The site on this N-acetyltransferase poses a problem of mixed chemistry. Arginines and acidic side chains lie close to nonpolar patches and exposed backbone, so a binder has to reconcile charge, shape and hydrogen bonding on one surface. All structures and binding outcomes here are computed, not measured.

Target sequence: MLTAPAPAINRVPYTNTRDMNTTPSSPSAAPAPLSLRPFRPADDAPALRRWITTRAELVTWAGPAFTWPLDDAQLTAYAAEPDRHTWTAVSPDGRPLGHISVRGTRLGRVLIAPEARGRGLGETLLTLAVARAFDELGLPSLDLGVYTHNTAAVRLYEKLGFRTEQVLEDVEEVDGVLWSALQMRLTAPDR

The starting design, a 63-residue minibinder with two helices and a closing loop, is the first running best: NPILDFLIGKYVYLYAIKKEVEREIYILKEELGESASKEEKELREVLEMIEEVKEEMRKYPEY

Structure prediction before any mutation:
Amino acid sequence: MLTAPAPAINRVPYTNTRDMNTTPSSPSAAPAPLSLRPFRPADDAPALRRWITTRAELVTWAGPAFTWPLDDAQLTAYAAEPDRHTWTAVSPDGRPLGHISVRGTRLGRVLIAPEARGRGLGETLLTLAVARAFDELGLPSLDLGVYTHNTAAVRLYEKLGFRTEQVLEDVEEVDGVLWSALQMRLTAPDR
Amino acid sequence: NPILDFLIGKYVYLYAIKKEVEREIYILKEELGESASKEEKELREVLEMIEEVKEEMRKYPEY
Repeated sequence: MLTAPAPAINRVPYTNTRDMNTTPSSPSAAPAPLSLRPFRPADDAPALRRWITTRAELVTWAGPAFTWPLDDAQLTAYAAEPDRHTWTAVSPDGRPLGHISVRGTRLGRVLIAPEARGRGLGETLLTLAVARAFDELGLPSLDLGVYTHNTAAVRLYEKLGFRTEQVLEDVEEVDGVLWSALQMRLTAPDR
Repeated sequence: NPILDFLIGKYVYLYAIKKEVEREIYILKEELGESASKEEKELREVLEMIEEVKEEMRKYPEY
């Protein structure tokens, strides 16, 4: 008998909710602020571990998927999971600034390096990953989970067209506090 | 993931049952001054089922 899977609680790490930076458009050929490449555990895991410094941050990022403390062995196994596509977001000079993953149709593990937050890069990262999912992977939709107190992430997902389908009330307990999660979906555009 | 979708649906269903039974207990005890032993047993059973679903959901962790 198939057993119930653990909660698919996906979160965008806390980003600046008031990031109102607008950059004037220019006809110059400025490089894109981020691009995606495959996650390479040997090269990228140490940076990812530096970005996540507490148990609460780990649960926010990945729900119950990992055990605190996070280590390179866990990240290597994670990257090797079947049907998982995992990317490092890099600056134009190749510096790792973020992380994202899709397994099947489930989008998650969204993270921007702490030093890069507040610059609108979370939206850029998600836009790139959604395009990869629909245009390269041919997925019919994406789904995700997000904790309700992560209001910046919820707003960002809603801005990108994700709609809430279910609420998992009190699905996680962190430091004596019950957390609820939204289950959201974005359908690929008609062709 | 059809397994995860099934578990999410089951969690939502069981949590709705939990809330309904809790409301019944509140009405019986706080509004009517009556015992709610049967309903309290039901609540314990639903809470156990919710914990089982949460444990199974942890096997399919997604962000």

## Round 1: R58E

What happens when binder Arg58, in helix 2, reverses its charge?

Result: The variant underperforms in silico and is dropped. Arginine rests against target Pro64, whereas glutamate yields no reliable pose. A negative charge may be unwelcome here, though the contacts do not show why.

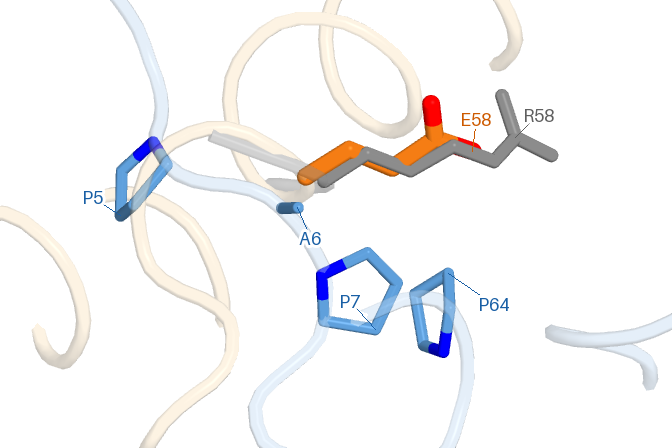
R58E, overlaid on the earlier pose near target Pro64, with the old side chain gray, the new one orange and target residues blue. Each close-up shows one of several predicted models, with close polar atoms joined by dashes; the discussion ignores those that don't recur across predictions.

## Round 2: L4M

How does methionine compare with binder Leu4, in helix 1?

Result: Predicted affinity is essentially unchanged, and leucine stays. Leucine only grazes target Arg106, and methionine makes no lasting contact. The pose shifts, parting binder Pro61 from target Pro64.

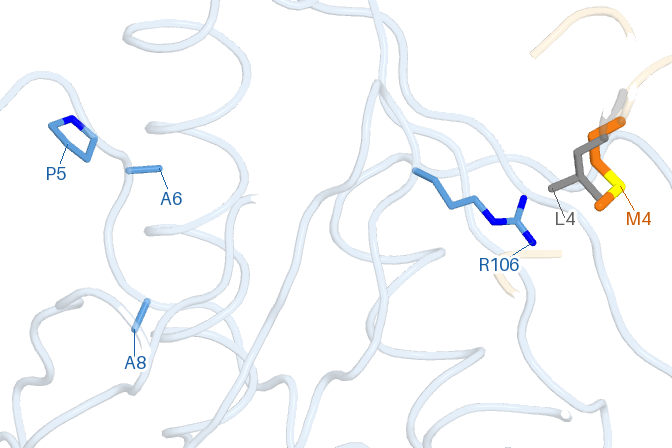
L4M, with target Pro5, Ala6, Ala8 and Arg106.

## Round 3: E56M

What follows if binder Glu56, in helix 2, becomes a nonpolar methionine?

Result: The variant outperforms in silico and becomes the running best. Neither side chain touches the target consistently. The pose shifts and binder Pro61 leaves target Pro64, but that also happens with L4M, so the contacts leave the gain unexplained.

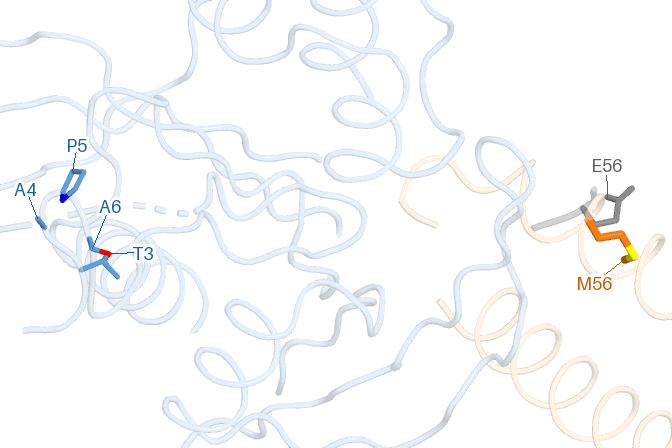
E56M, with target Thr3, Ala4, Pro5 and Ala6.

## Round 4: Y15H

What does a smaller ring do in place of binder Tyr15, in helix 1?

Result: The two designs are about level by the score, so tyrosine stays. Tyrosine lies against target Glu169 and Asp170 and hydrogen-bonds to the latter. Histidine keeps the Glu169 contact and bonds to its backbone instead, which may be an even trade.

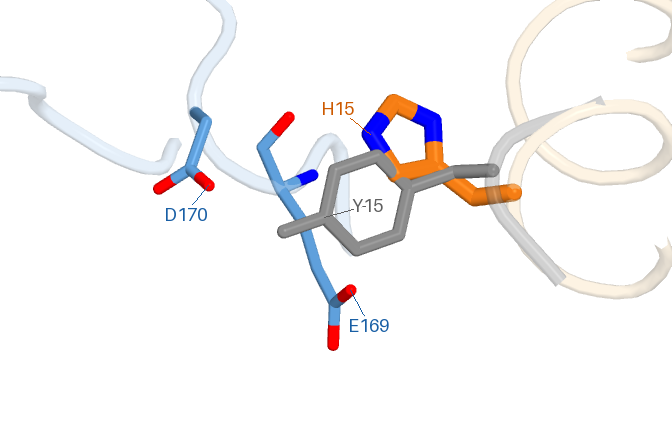
Y15H, with target Glu169 and Asp170.

## Round 5: E62K

How does the binder's loop respond when Glu62 becomes lysine?

Result: Predicted affinity falls sharply, and glutamate stays. Glutamate forms a salt bridge with target Arg103 and engages Arg106 through packing and a backbone hydrogen bond. With lysine, no dependable pose emerges, probably because these arginines repel a positive charge.

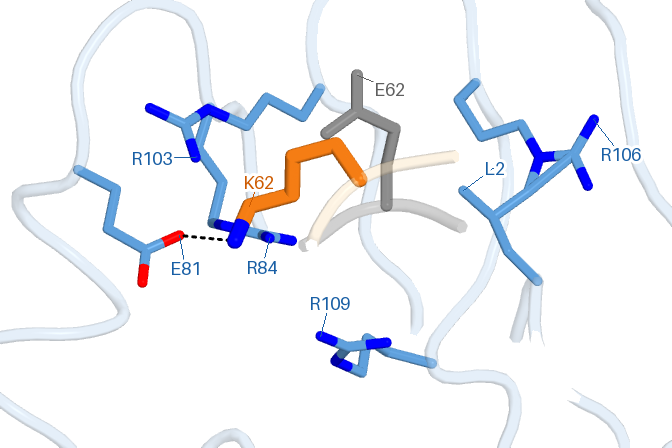
E62K, with target Glu81, Arg84, Arg103, Arg106 and Arg109.

## Round 6: L4E

What about glutamate at binder position 4, where leucine now rests on target Arg106?

Result: This substitution is predicted to impair binding and is discarded. Glutamate ends up near target Asp143, where like charges probably repel. Binder Glu62 also exchanges its salt bridge to target Arg103 for bridges to Arg84 and Arg109.

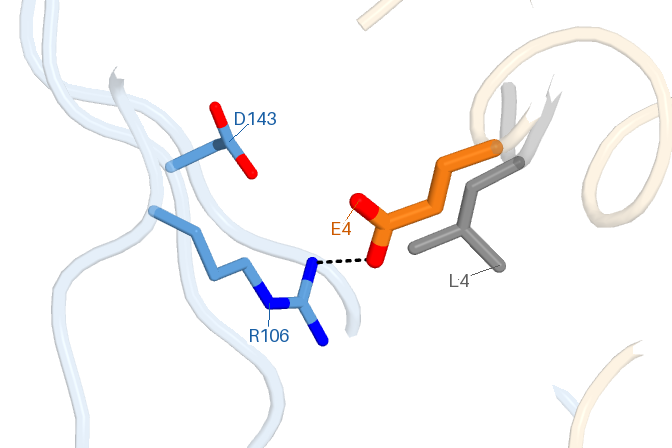
L4E, with target Arg106 and Asp143.

## Round 7: R58H

How does histidine fare in place of binder Arg58?

Result: Predicted affinity rises, and His58 joins the running best. Like arginine, histidine sits against target Pro64, and its compact ring may fit there more comfortably. Binder Pro61 regains target Pro64, and binder Glu62 gains a salt bridge to Arg84, though it also nears the target's acidic Glu81.

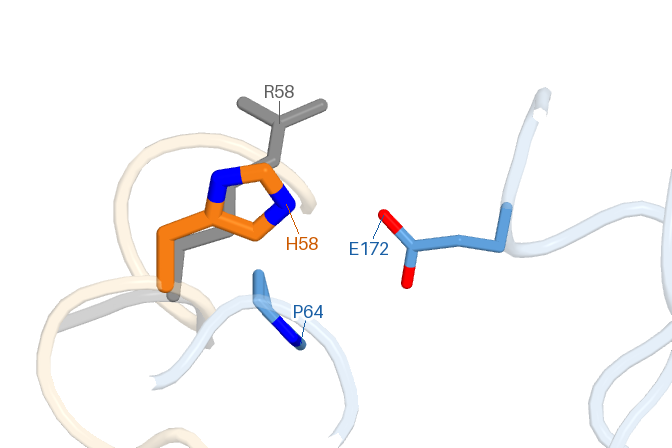
R58H, with target Pro64 and Glu172.

## Round 8: P61F

What happens when Pro61, in the binder's loop, becomes phenylalanine?

Result: The variant is predicted to bind far better and is carried forward. Proline touches target Pro64 and Ala65, with a backbone hydrogen bond to Arg109. Phenylalanine instead settles against target Arg106, Gly145 and Leu168. Glycine's lack of a side chain plausibly leaves room to bury the ring. Binder Asp5 also gains a salt bridge to target Arg185, and binder Met57 reaches target Leu168.

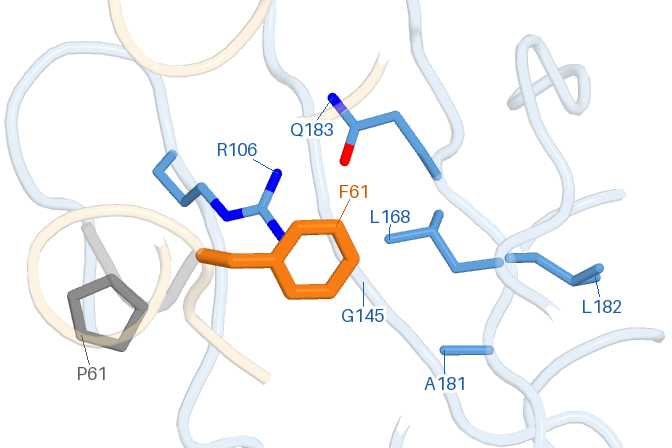
P61F, with the old binder overlaid on the new pose, beside target Arg106, Gly145 and Leu168.

## Round 9: M57Y

How does tyrosine compare with binder Met57, in helix 2?

Result: Tyrosine is inferior by the score, so methionine remains. The ring keeps methionine's contact with target Leu168 and adds Val171. The contacts do not account for the decline, though flexible methionine may simply fit more easily.

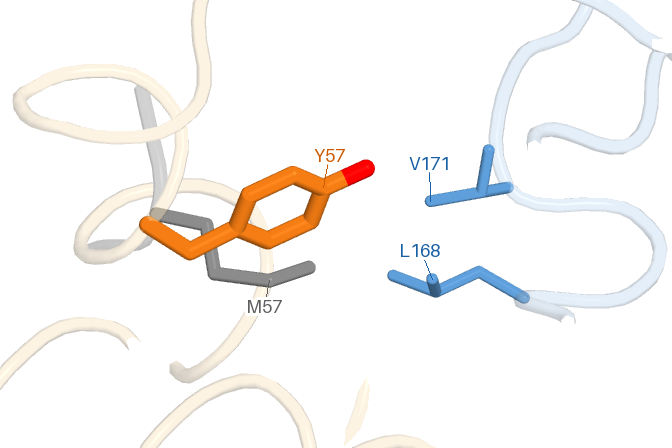
M57Y, with target Leu168 and Val171.

## Round 10: V12L

What does one more carbon do at binder Val12, in helix 1?

Result: The variant is predicted to bind worse and is set aside. Valine touches target Gln166, and leucine also reaches Leu168. However, the salt bridges from binder Asp5 to target Arg185 and from binder Lys19 to target Glu169 disappear, suggesting that the extra bulk nudges the helix.

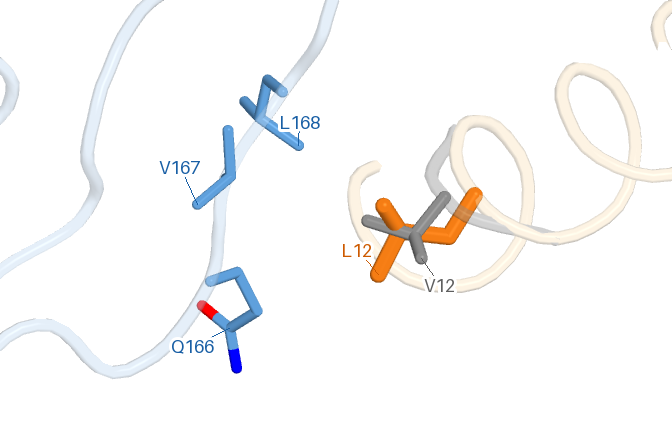
V12L, with target Gln166, Val167 and Leu168.

## Round 11: I8M

What if binder Ile8, in helix 1, becomes an unbranched methionine?

Result: Predicted affinity falls steeply, and isoleucine is retained. Isoleucine nestles among target Gln166, Leu168 and Gln183, while methionine misses Gln166. Binder Leu4, Asp5 and Tyr63 also lose contacts, so the branched shape probably helps seat the binder.

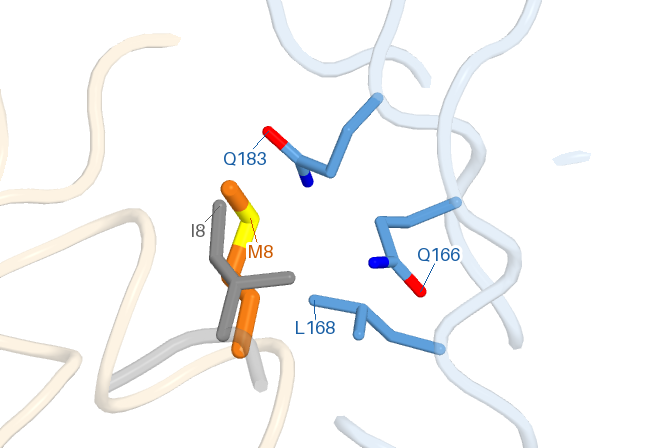
I8M, with target Gln166, Leu168 and Gln183.

## Round 12: F61N

How does a small polar asparagine fare in place of binder Phe61?

Result: It underperforms in silico by a wide margin, so phenylalanine stays. The ring's packing on target Arg106, Gly145 and Leu168 gives way to a backbone hydrogen bond with Arg109. The pose shifts, and binder Glu62 and Tyr63 both lose target Gly145. Together with the proline comparison, this suggests that a large nonpolar group anchors the loop.

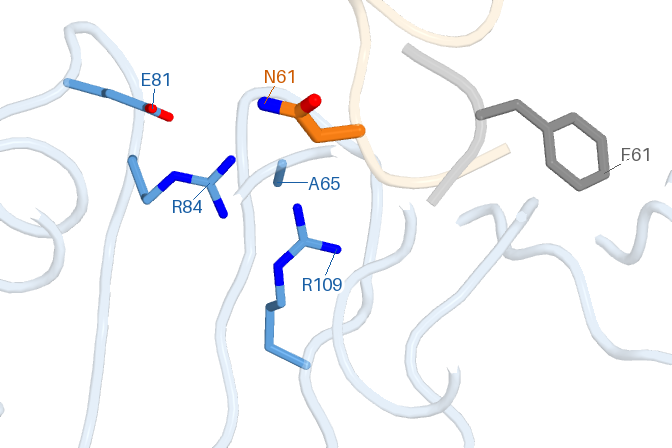
F61N, with the old binder overlaid on the new pose, near target Ala65, Glu81, Arg84 and Arg109.

## Round 13: E62Q

What happens when binder Glu62 keeps its size but becomes neutral?

Result: The substitution is predicted to impair binding severely and is dropped. Glutamate by now bridges to target Arg84, Arg103 and Arg109 and pairs backbones with Gly145. Glutamine only hydrogen-bonds to the backbone of target Pro64. As with lysine, the missing negative charge is the likely cause.

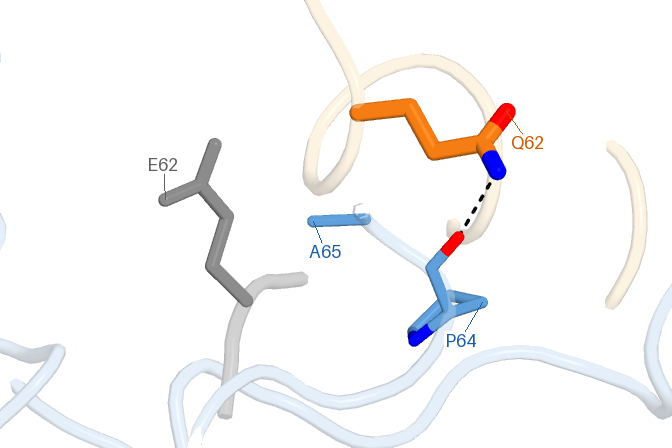
E62Q, with the old binder overlaid on the new pose, near target Pro64 and Ala65.

## Round 14: Y60E

How does glutamate compare with binder Tyr60, at the end of helix 2?

Result: Predicted affinity falls, and tyrosine stays. Tyrosine merely brushes target Arg106, and glutamate finds no steady partner. Binder Glu62 loses its backbone bond to target Gly145, so the effect may act indirectly through the loop.

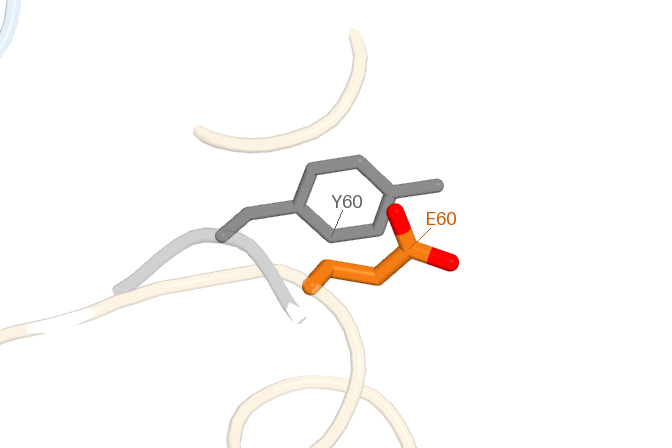
Y60E, with no target residue close enough to be drawn.

## Round 15: Y15V

What does valine do in place of binder Tyr15?

Result: The variant is predicted to bind worse and is not kept. Valine only skims target Glu169, giving up tyrosine's packing and hydrogen bond at Asp170. Since histidine holds level, this position seems to need reach and a hydrogen-bonding group.

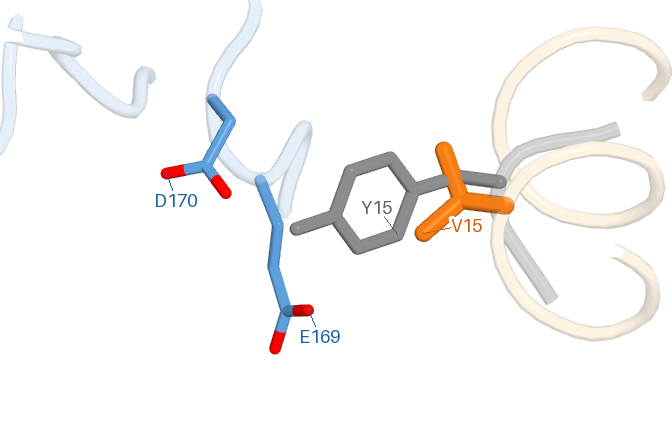
Y15V, with target Glu169 and Asp170.

## What the target wants

The best design carries E56M, R58H and P61F, and is predicted to bind far better than the start, with a confidently modelled interface: NPILDFLIGKYVYLYAIKKEVEREIYILKEELGESASKEEKELREVLEMIEEVKEMMHKYFEY

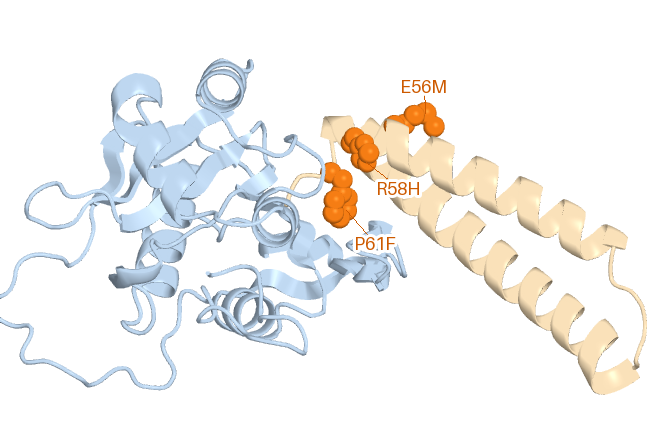
The final complex, with the target pale blue, the binder pale orange and the side chains that differ from the start as orange spheres.

In the binder's loop, the predictions favor a large nonpolar ring at position 61, over target Gly145 and Leu168, and a negative charge at 62, among the target's arginines. Binder Tyr63, never varied, lies along target Gly145 to Tyr147.

In helix 1, they favor branched isoleucine at 8, small valine at 12 and a hydrogen-bonding ring at 15. Binder Tyr11, also untested, bonds to the target backbone from Glu169 to Val171. In helix 2, they favor histidine at 58, against target Pro64, and methionine at 56 and 57.

They disfavor glutamate at binder positions 4, 58 and 60, extra bulk at 12 and 57, methionine at 8, valine at 15, a small polar residue at 61 and any loss of the negative charge at 62.